An aspartate in a loop, lying beside a patch of hydrophobic side chains, was the most distinctive residue of this site on the USG-1 protein homolog (usg) of Azotobacter vinelandii. The design facing it was a helical minibinder of 97 residues. Every structure here was predicted, and every outcome was computed from those structures rather than measured.

Target sequence: MSPAIDIAIVGATGTVGAAIVEILEERDFPVGQLHLLASPASAGKSVSFKGRNLRVKSIEAFDFAQVRLVFFAAGQAVTRQYASQARAAGCMLVDLSGALPLQQAPRVVAEVNPQVLEKLEAPCQVTSPASQVVALALALAPLRPLVRWRHLGVTACLPVSSLGREGVAELARQTTELLNGRPPKPRFFDRQIAFNLLGRVGDSDTAGHTGLERRLVEESRQVLDAPELKISVTCLMAPVFFGDSLSLAVQASQAIDPSAVRAALERAPGLELIEPDDCPTVIGDAVGQDVAYVGRVRTGVDDACELDLWIASDNVRKGSALNAVQLAELLIKQGR

Starting binder: SEDQVMELFYRAMRIWFIALLLMRRGDKEGAIKKLERAKKIFEKIKRLNPDDPEIKELVKKIDELIEEVKRGDPNALEKVEELLTELFRILYELEES

Structure prediction before any mutation:
């Protein structure tokens, strides 16, 4: 067995940080000392781990020389502020925020491009990509050998939980008010989200793209090892509490064999192919599970060179915390 | 603090939601594990708010419901669903404070 290692989790009180703690316990990760870090305002809170209560410490006072591995599960600003200190102390970093440059902390999905970890110079820095990239890469990577891709169209339907507990609370409140015959009064969103779709998540730049949309393009190219691939992304907020749903449209330069695609998907790690006459959902299938679900696999209506498919995935577990822990497991296995 | 209770409540509610989904999928053993984990978090919320009668009653209701699930009570699924609805209501009321 791998020797125990000392770990810090930055953002340990947030949704993803808490999920990392849970998954480390569930998978019996060889944890030595576990240091839970958060803002000074969150310090002193406690988190259960293996039947013990661990106190959350302020990140400001923390000496990273105490640990070998750091998970950054807080916002991008926190990663930018503290990642250099952790690296200077010799720590391996698994960032979930996406703040570190693609060349310094490559995006890795455990089942897709784990060989990237073997090439990293110590101290290793790796990024678990956006949860939507984890999902699409699990489905698309098995298909890379089958067809030459020219374009990828992505529509990503994000749950309100992607914006934290306030988004969840507002969807619940607006739904209740509308069903009681009262007009909802948006507070967290700038308009009604209950029984609606918001076709943009976050602010647009001058060319009309959001930061998340640009992130999905960049990270997908790296994870799929497809720097030439043209990618179109729309991220929308759906009136859904938990789970990512994605529509993917792949344009290839040659006709696609749907049976070869389905065979590849059936063998793909981290992925479950749903019955041909069904469609995966976040509620029926994905939320709470350790795999992404794919279905509706078909060629274009008038184009044998187009492939369309649908993905449902747990944005907190497989899309975030689980992939991050899997990256750490791979790094430990390599003796790093 | 009030922020810690909010985070714990949200975390427990999400786990309860997952437990419900596991029950609907027929994974009774997985659901019970999630319900027990959520219960531990609610017990911590109770310890942080020892004088709150609503939290005391919530934890008692959760204990009774978990036992109903374990023994296969035919109404257990509906009760887990009803409690989840109540947990969502409590969440948004606390955010409104």
């Amino acid at each position: 067995m791998s020797p125990a290692i000392d770990i810090a989790i930055v953002g340990a009180t947030g949704t993803v940080g808490a999920a990392i703690v849970e998954i480390l316990e569930e998978r019996d990760f060889p944890v030595g000392q576990l240091h839970l870090l958060a803002s000074p305002a969150s310090a002193g809170k406690s988190v259960s781990f293996k039947g013990r209560n661990l106190r959350v410490k302020s990140i400001e006072a923390f000496d990273f020389a105490q640990v070998r591995l750091v998970f950054f599960a807080a916002g991008q600003a926190v990663t930018r502020q503290y990642a250099s200190q952790a690296r200077a102390a010799g720590c391996m970093l698994v960032d979930l925020s996406g703040a570190l440059p693609l060349q310094q902390a490559p995006r890795v999905v455990a089942e897709v491009n784990p060989q990237v970890l073997e090439k990293l110079e110590a101290p290793c820095q790796v990024t678990s990509p956006a949860s939507q990239v984890v999902a699409l890469a699990l489905a698309l990577a098995p298909l890379r050998p089958l067809v030459r891709w020219r374009h990828l169209g992505v529509t990503a339907c994000l749950p309100v939980s992607s914006l934290g507990r306030e988004g969840v609370a507002e969807l619940a409140r607006q739904t209740t008010e509308l069903l009681n015959g009262r007009p909802p009064k948006p507070r967290f969103f700038d308009r009604q989200i209950a029984f609606n779709l918001l076709g943009r998540v976050g602010d647009s730049d001058t060319a009309g793209h959001t930061g998340l949309e640009r992130r999905l393009v960049e990270e997908s190219r790296q994870v799929l090892d497809a720097p030439e691939l043209k990618i179109s992304v729309t991220c929308l907020m759906a009136p859904v509490f938990f789970g990512d749903s994605l529509s993917l449209a792949v344009q290839a330069s040659q006709a696609i064999d749907p049976s070869a695609v389905r065979a590849a998907l059936e063998r793909a790690p981290g992925l479950e192919l749903i019955e041909p006459d069904d469609c995966p959902t976040v509620i029926g299938d994905a939320v709470g599970q350790d795999v992404a679900y794919v279905g509706r696999v078909r060629t274009g209506v008038d184009d044998a060179c187009e492939l369309d498919l649908w993905i449902a995935s747990d944005n907190v577990r497989k899309g975030s915390a689980l992939n991050a822990v899997q990256l750490a497991e791979l790094l430990i296995k390599q003796g790093r | 603090s009030e922020d810690q209770v909010m985070e714990l409540f949200y975390r427990a509610m999400r786990i309860w939601f997952i437990a419900l989904l596991l029950m609907r999928r027929g994974d009774k053993e997985g659901a019970i594990k999630k319900l027990e984990r959520a219960k531990k978090i609610f017990e911590k919320i109770k310890r942080l708010n020892p004088d709150d009668p609503e939290i005391k009653e919530l934890v008692k209701k959760i204990d009774e419901l978990i036992e109903e699930v374990k023994r296969g009570d035919p109404n257990a699924l509906e009760k887990v669903e009803e409690l989840l609805t109540e947990l969502f209501r409590i969440l948004y009321e606390l955010e409104e404070s």

The aspartate, Asp314, formed a salt bridge with Arg14 on the binder's first helix, which shared most of the interface with the fourth. Each mutant was built from, and compared with, the incumbent, meaning the best design so far.

D51S with L91F strengthened the modelled interaction and gave a new incumbent. Binder Leu91, on the fourth helix, had rested against target Val168 and Ala169, and the larger phenylalanine also reached Arg165. Loop position 51 made no lasting target contact either way, so the ring was the likelier cause, though it was not tested alone.

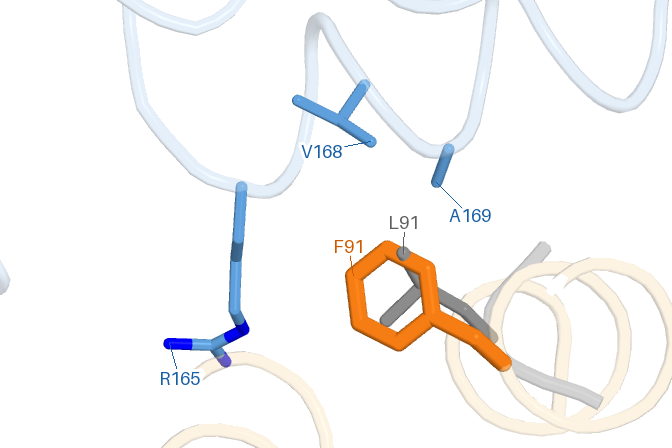
L91F beside target Arg165, Val168 and Ala169, with the old side chain gray, the new one orange and target residues blue. These views use one predicted model apiece and draw its polar contacts as dashes; the text counts only contacts that most of the models share.

R14V made the modelled interaction far weaker. Besides pairing with Asp314, binder Arg14 had lain against target Phe242 and Val316. With valine, the binder could not be placed reliably, suggesting that the site needed arginine's charge, its reach or both.

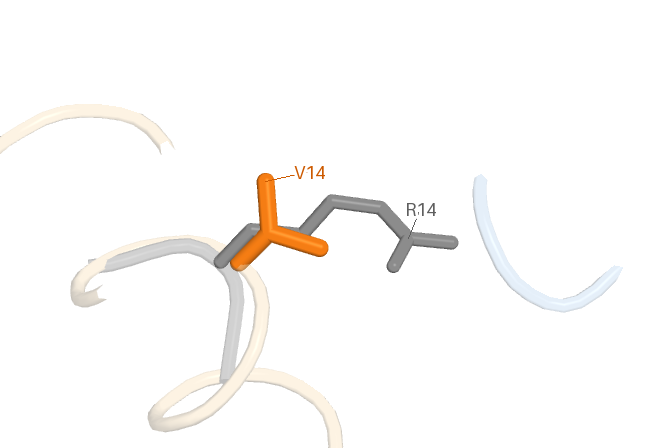
R14V, with the old binder laid onto the new pose and no target residue near enough to draw.

E7M left the modelled interaction about the same and was not kept. Binder Glu7 had formed a salt bridge with target Arg165, whereas methionine touched Thr13, Lys45 and Val47. New packing may have offset the lost charge pairing.

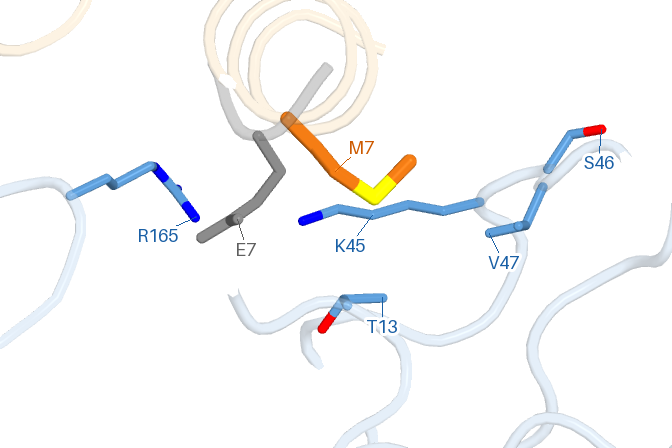
E7M with target Thr13, Lys45, Val47 and Arg165.

With L21R and N49D, the modelled interaction became much weaker. Binder Leu21 had contacted the hydrophobic target residues Ile283 and Val287, while Asn49, in a binder loop, had no regular target partner. The mutant's placement was too uncertain to show which edit was responsible.

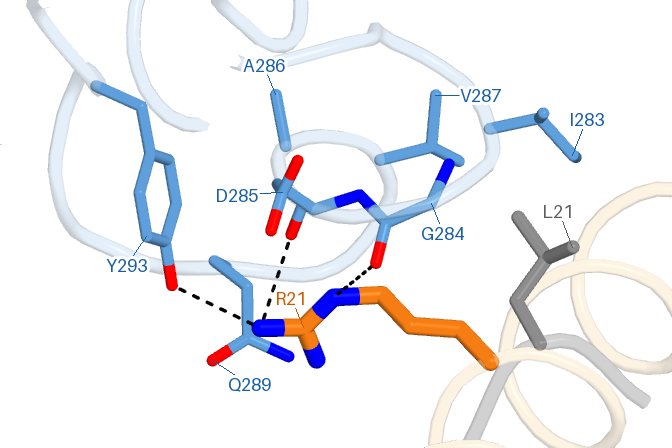
L21R with target Ile283 to Val287, Gln289 and Tyr293.

L22K plus E95M made little difference to predicted binding, and the incumbent stayed. Binder position 22 only grazed the target in either form. Met95 gave up glutamate's salt bridge to target Arg165 but also removed a negative charge near Glu166, plausibly an even trade.

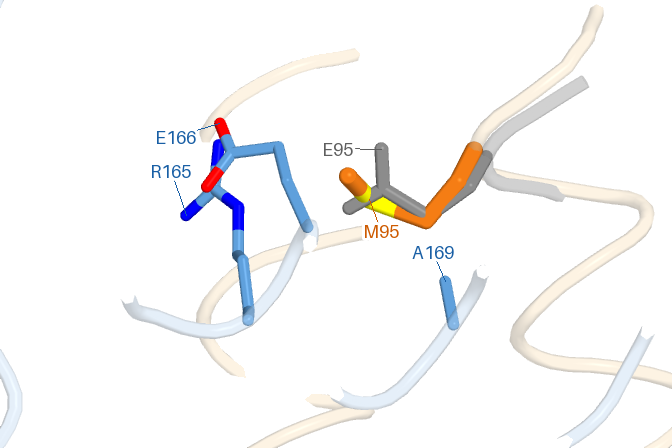
E95M with target Arg165, Glu166 and Ala169.

M13L, L20F and E95M likewise left the modelled interaction essentially unchanged. Binder Met95 again lay against target Arg165, Glu166 and Ala169, while neither Leu13 nor Phe20 engaged the target consistently. Elsewhere, binder Phe17 gained contact with target Val287, but Arg14 lost its salt bridge.

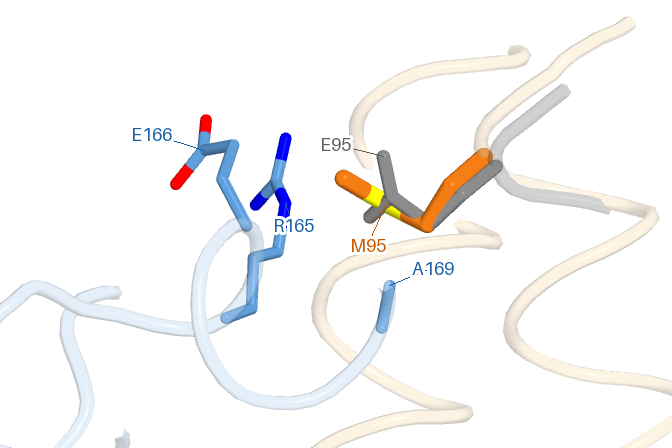
E95M beside target Arg165, Glu166 and Ala169.

A12F, I45F, T85Y and R89E made the modelled interaction slightly stronger, and all were carried forward. None of these positions had held a steady target contact, and only Glu89 acquired one, a hydrogen bond to target Asn180. The binder also shifted, bringing its Met6 against target Glu166 and Ala169 and its Phe9 against Ala172. No single edit could be credited.

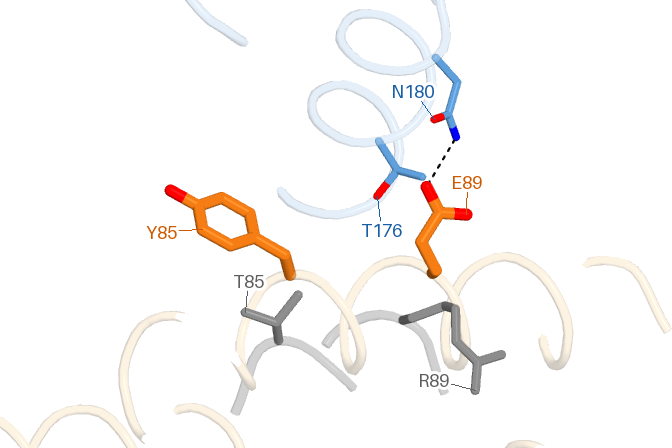
R89E and T85Y with target Thr176 and Asn180.

L21R alone slightly weakened the modelled interaction. In the shifted pose, binder Leu21 lay along target Gly284, Asp285, Val287 and Gln289. Arginine lost Val287 but hydrogen-bonded to Tyr293 and the Asp285 backbone, while binder Arg25 lost its own bond to that backbone. The two arginines, a helical turn apart, may have competed for the loop.

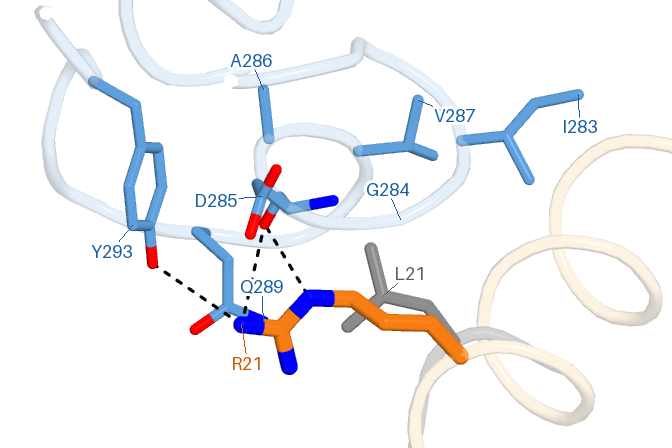
L21R with target Gly284, Asp285, Val287, Gln289 and Tyr293.

Pairing L20F with L21R gave a weaker modelled interaction. Binder Phe20 reached target Ile283, which Leu20 had not, and Arg21 bonded to the loop's backbone. However, binder Phe17 lost target Ile283 and binder Ile18 lost Val287, so the new contacts seemed to come at the expense of existing hydrophobic packing.

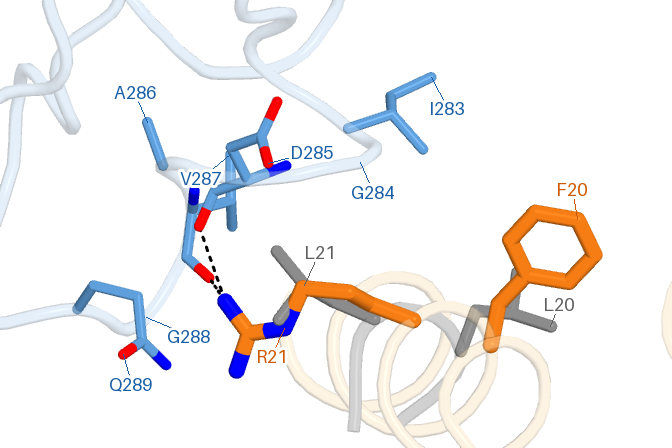
L21R and L20F with the target loop from Ile283 to Gln289.

After L21R, N49D and D52N, predicted binding was about level with the incumbent, which stayed. Binder Arg21 hydrogen-bonded to target Gln289, Tyr293 and the Asp285 backbone, and the edited loop positions remained out of steady contact. L21R and N49D had been very costly earlier, so their effect apparently depended on the surrounding sequence.

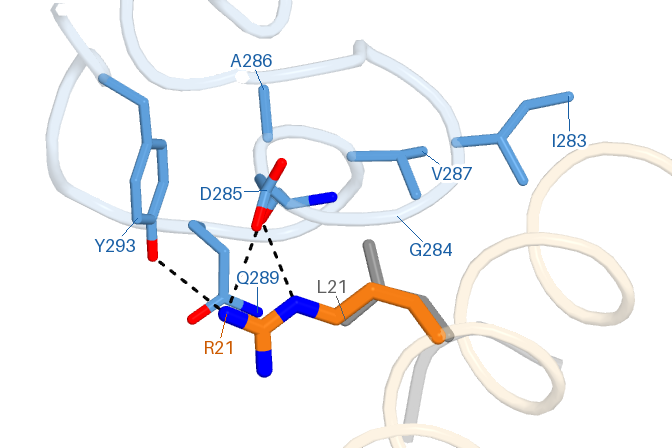
L21R with target Asp285, Val287, Gln289 and Tyr293.

M13L with L21R weakened the modelled interaction. Binder Leu13 retained methionine's contacts with target Phe241 and Phe242. Arg21 bonded to target Gln289 and the Val287 backbone, while binder Arg25 lost its hydrogen bonds to Gln289 and the Asp285 backbone. Although Arg25 found other bonds, this again suggested competition.

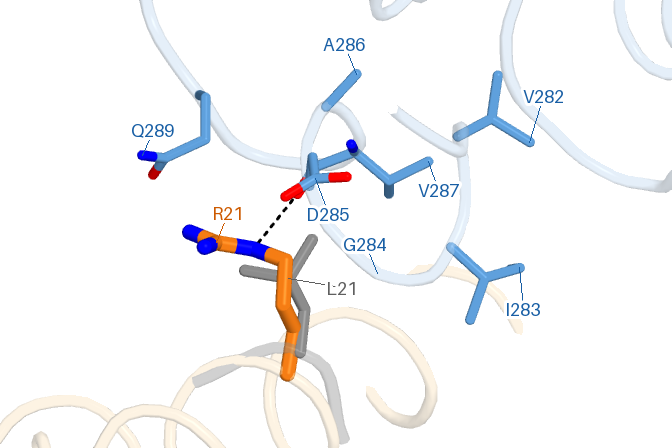
L21R with target Val282 to Val287 and Gln289.

L20F by itself also produced a weaker modelled interaction. Neither side chain held a target contact, yet the binder moved, and its Met6 left target Arg165, Glu166 and Ala169. The bulky ring presumably acted indirectly, in a way the contacts did not explain.

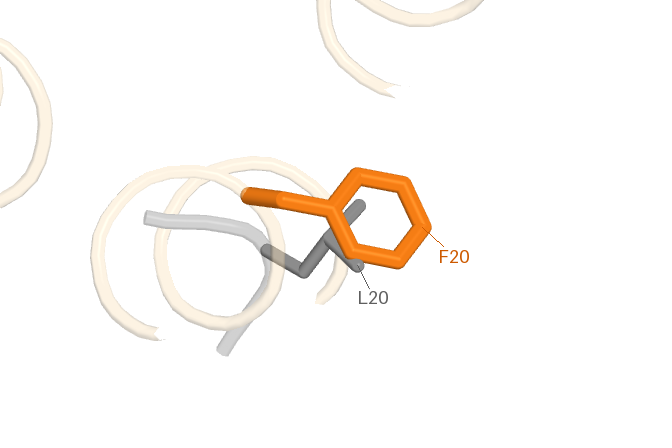
L20F, with no target residue close enough to draw.

M13L, L21R, R24M and R25Q strengthened the modelled interaction, and this mutant became the incumbent. Binder Arg21 kept all of leucine's loop contacts and added a hydrogen bond to the target Val287 backbone. Gln25 exchanged arginine's bonds for one to the target Gly284 backbone, Met24 merely brushed the loop, and binder Leu20 settled against target Ile283.

Since M13L with L21R had been unfavorable, the difference lay in R24M, R25Q or both. Removing neighboring arginines may have relieved crowding and charge repulsion around binder Arg21.

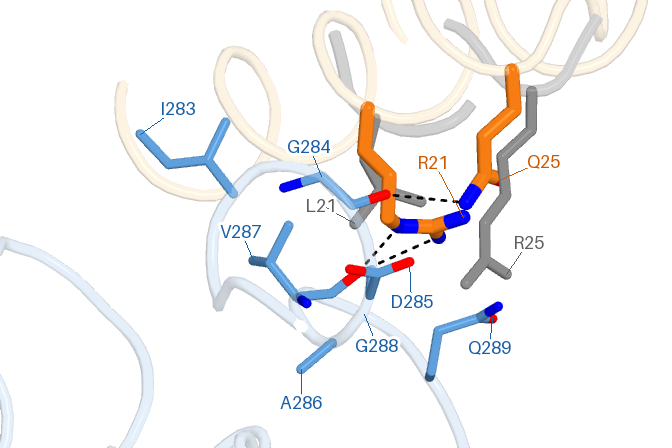
L21R and R25Q with the target loop from Ile283 to Gln289.

L20F, M24R and R37E left the modelled interaction slightly weaker. Binder position 20 lost target Ile283, and Arg24 remained at the fringe of the site. On the second helix, reversing the charge of Arg37 removed its salt bridge to target Glu22. Either loss could have contributed.

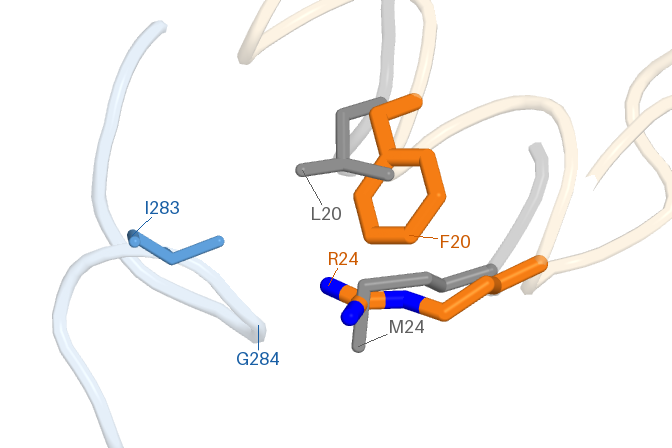
M24R and L20F with target Ile283 and Gly284.

E7M, M24R and N49D brought a slight weakening of the modelled interaction. Binder Met7 touched target Thr15 and Arg165 but could not preserve glutamate's salt bridge to Lys45. Neither Arg24 nor Asp49 steadily contacted the target. Both mutants that restored Arg24 lost the packing of binder Arg21 against target Val287, hinting at an indirect role for position 24.

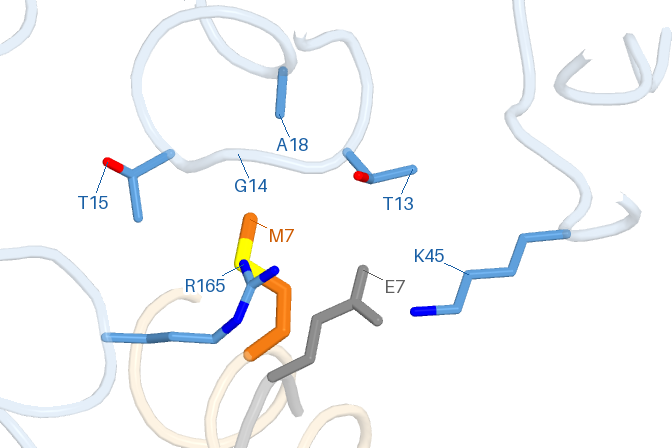
E7M with target Thr13, Thr15, Lys45 and Arg165.

The best design overall therefore carried A12F, M13L, L21R, R24M, R25Q, I45F, D51S, T85Y, R89E and L91F. Its interface was confidently predicted, and its modelled interaction was far stronger than that of the starting binder.

Final binder: SEDQVMELFYRFLRIWFIALRLMMQGDKEGAIKKLERAKKIFEKFKRLNPSDPEIKELVKKIDELIEEVKRGDPNALEKVEELLYELFEIFYELEES

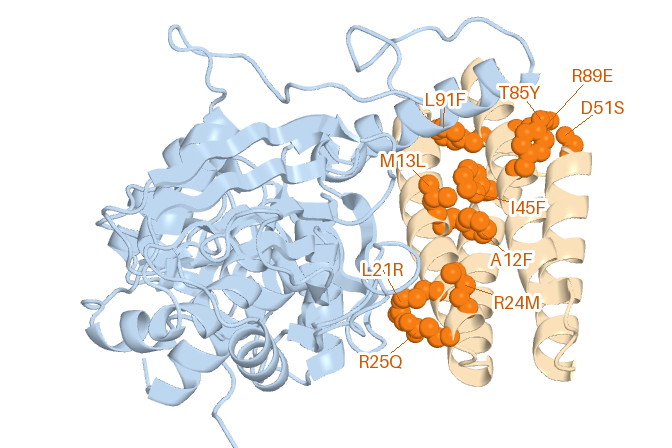
The final complex, with the target pale blue, the binder pale orange and side chains that differ from the start as orange spheres.

The predictions favored a long, positive side chain at binder position 14, paired with target Asp314. Around it, aromatic or aliphatic residues at binder positions 10, 13, 17, 18 and 20 covered target Phe241, Phe242, Ile283 and Val287. Hydrogen-bond donors at binder positions 21 and 25 suited the target loop's backbone, with Arg21 faring best alongside Met24 and Gln25. Binder Met6 and the aromatics at 85, 88, 91 and 92 lined the helical target surface from Arg165 to Asn180, while binder Glu7, Arg37, Glu95 and Glu96 met opposite charges. The models argued against valine at 14, phenylalanine at 20, and adding Arg21 while arginines remained at 24 and 25.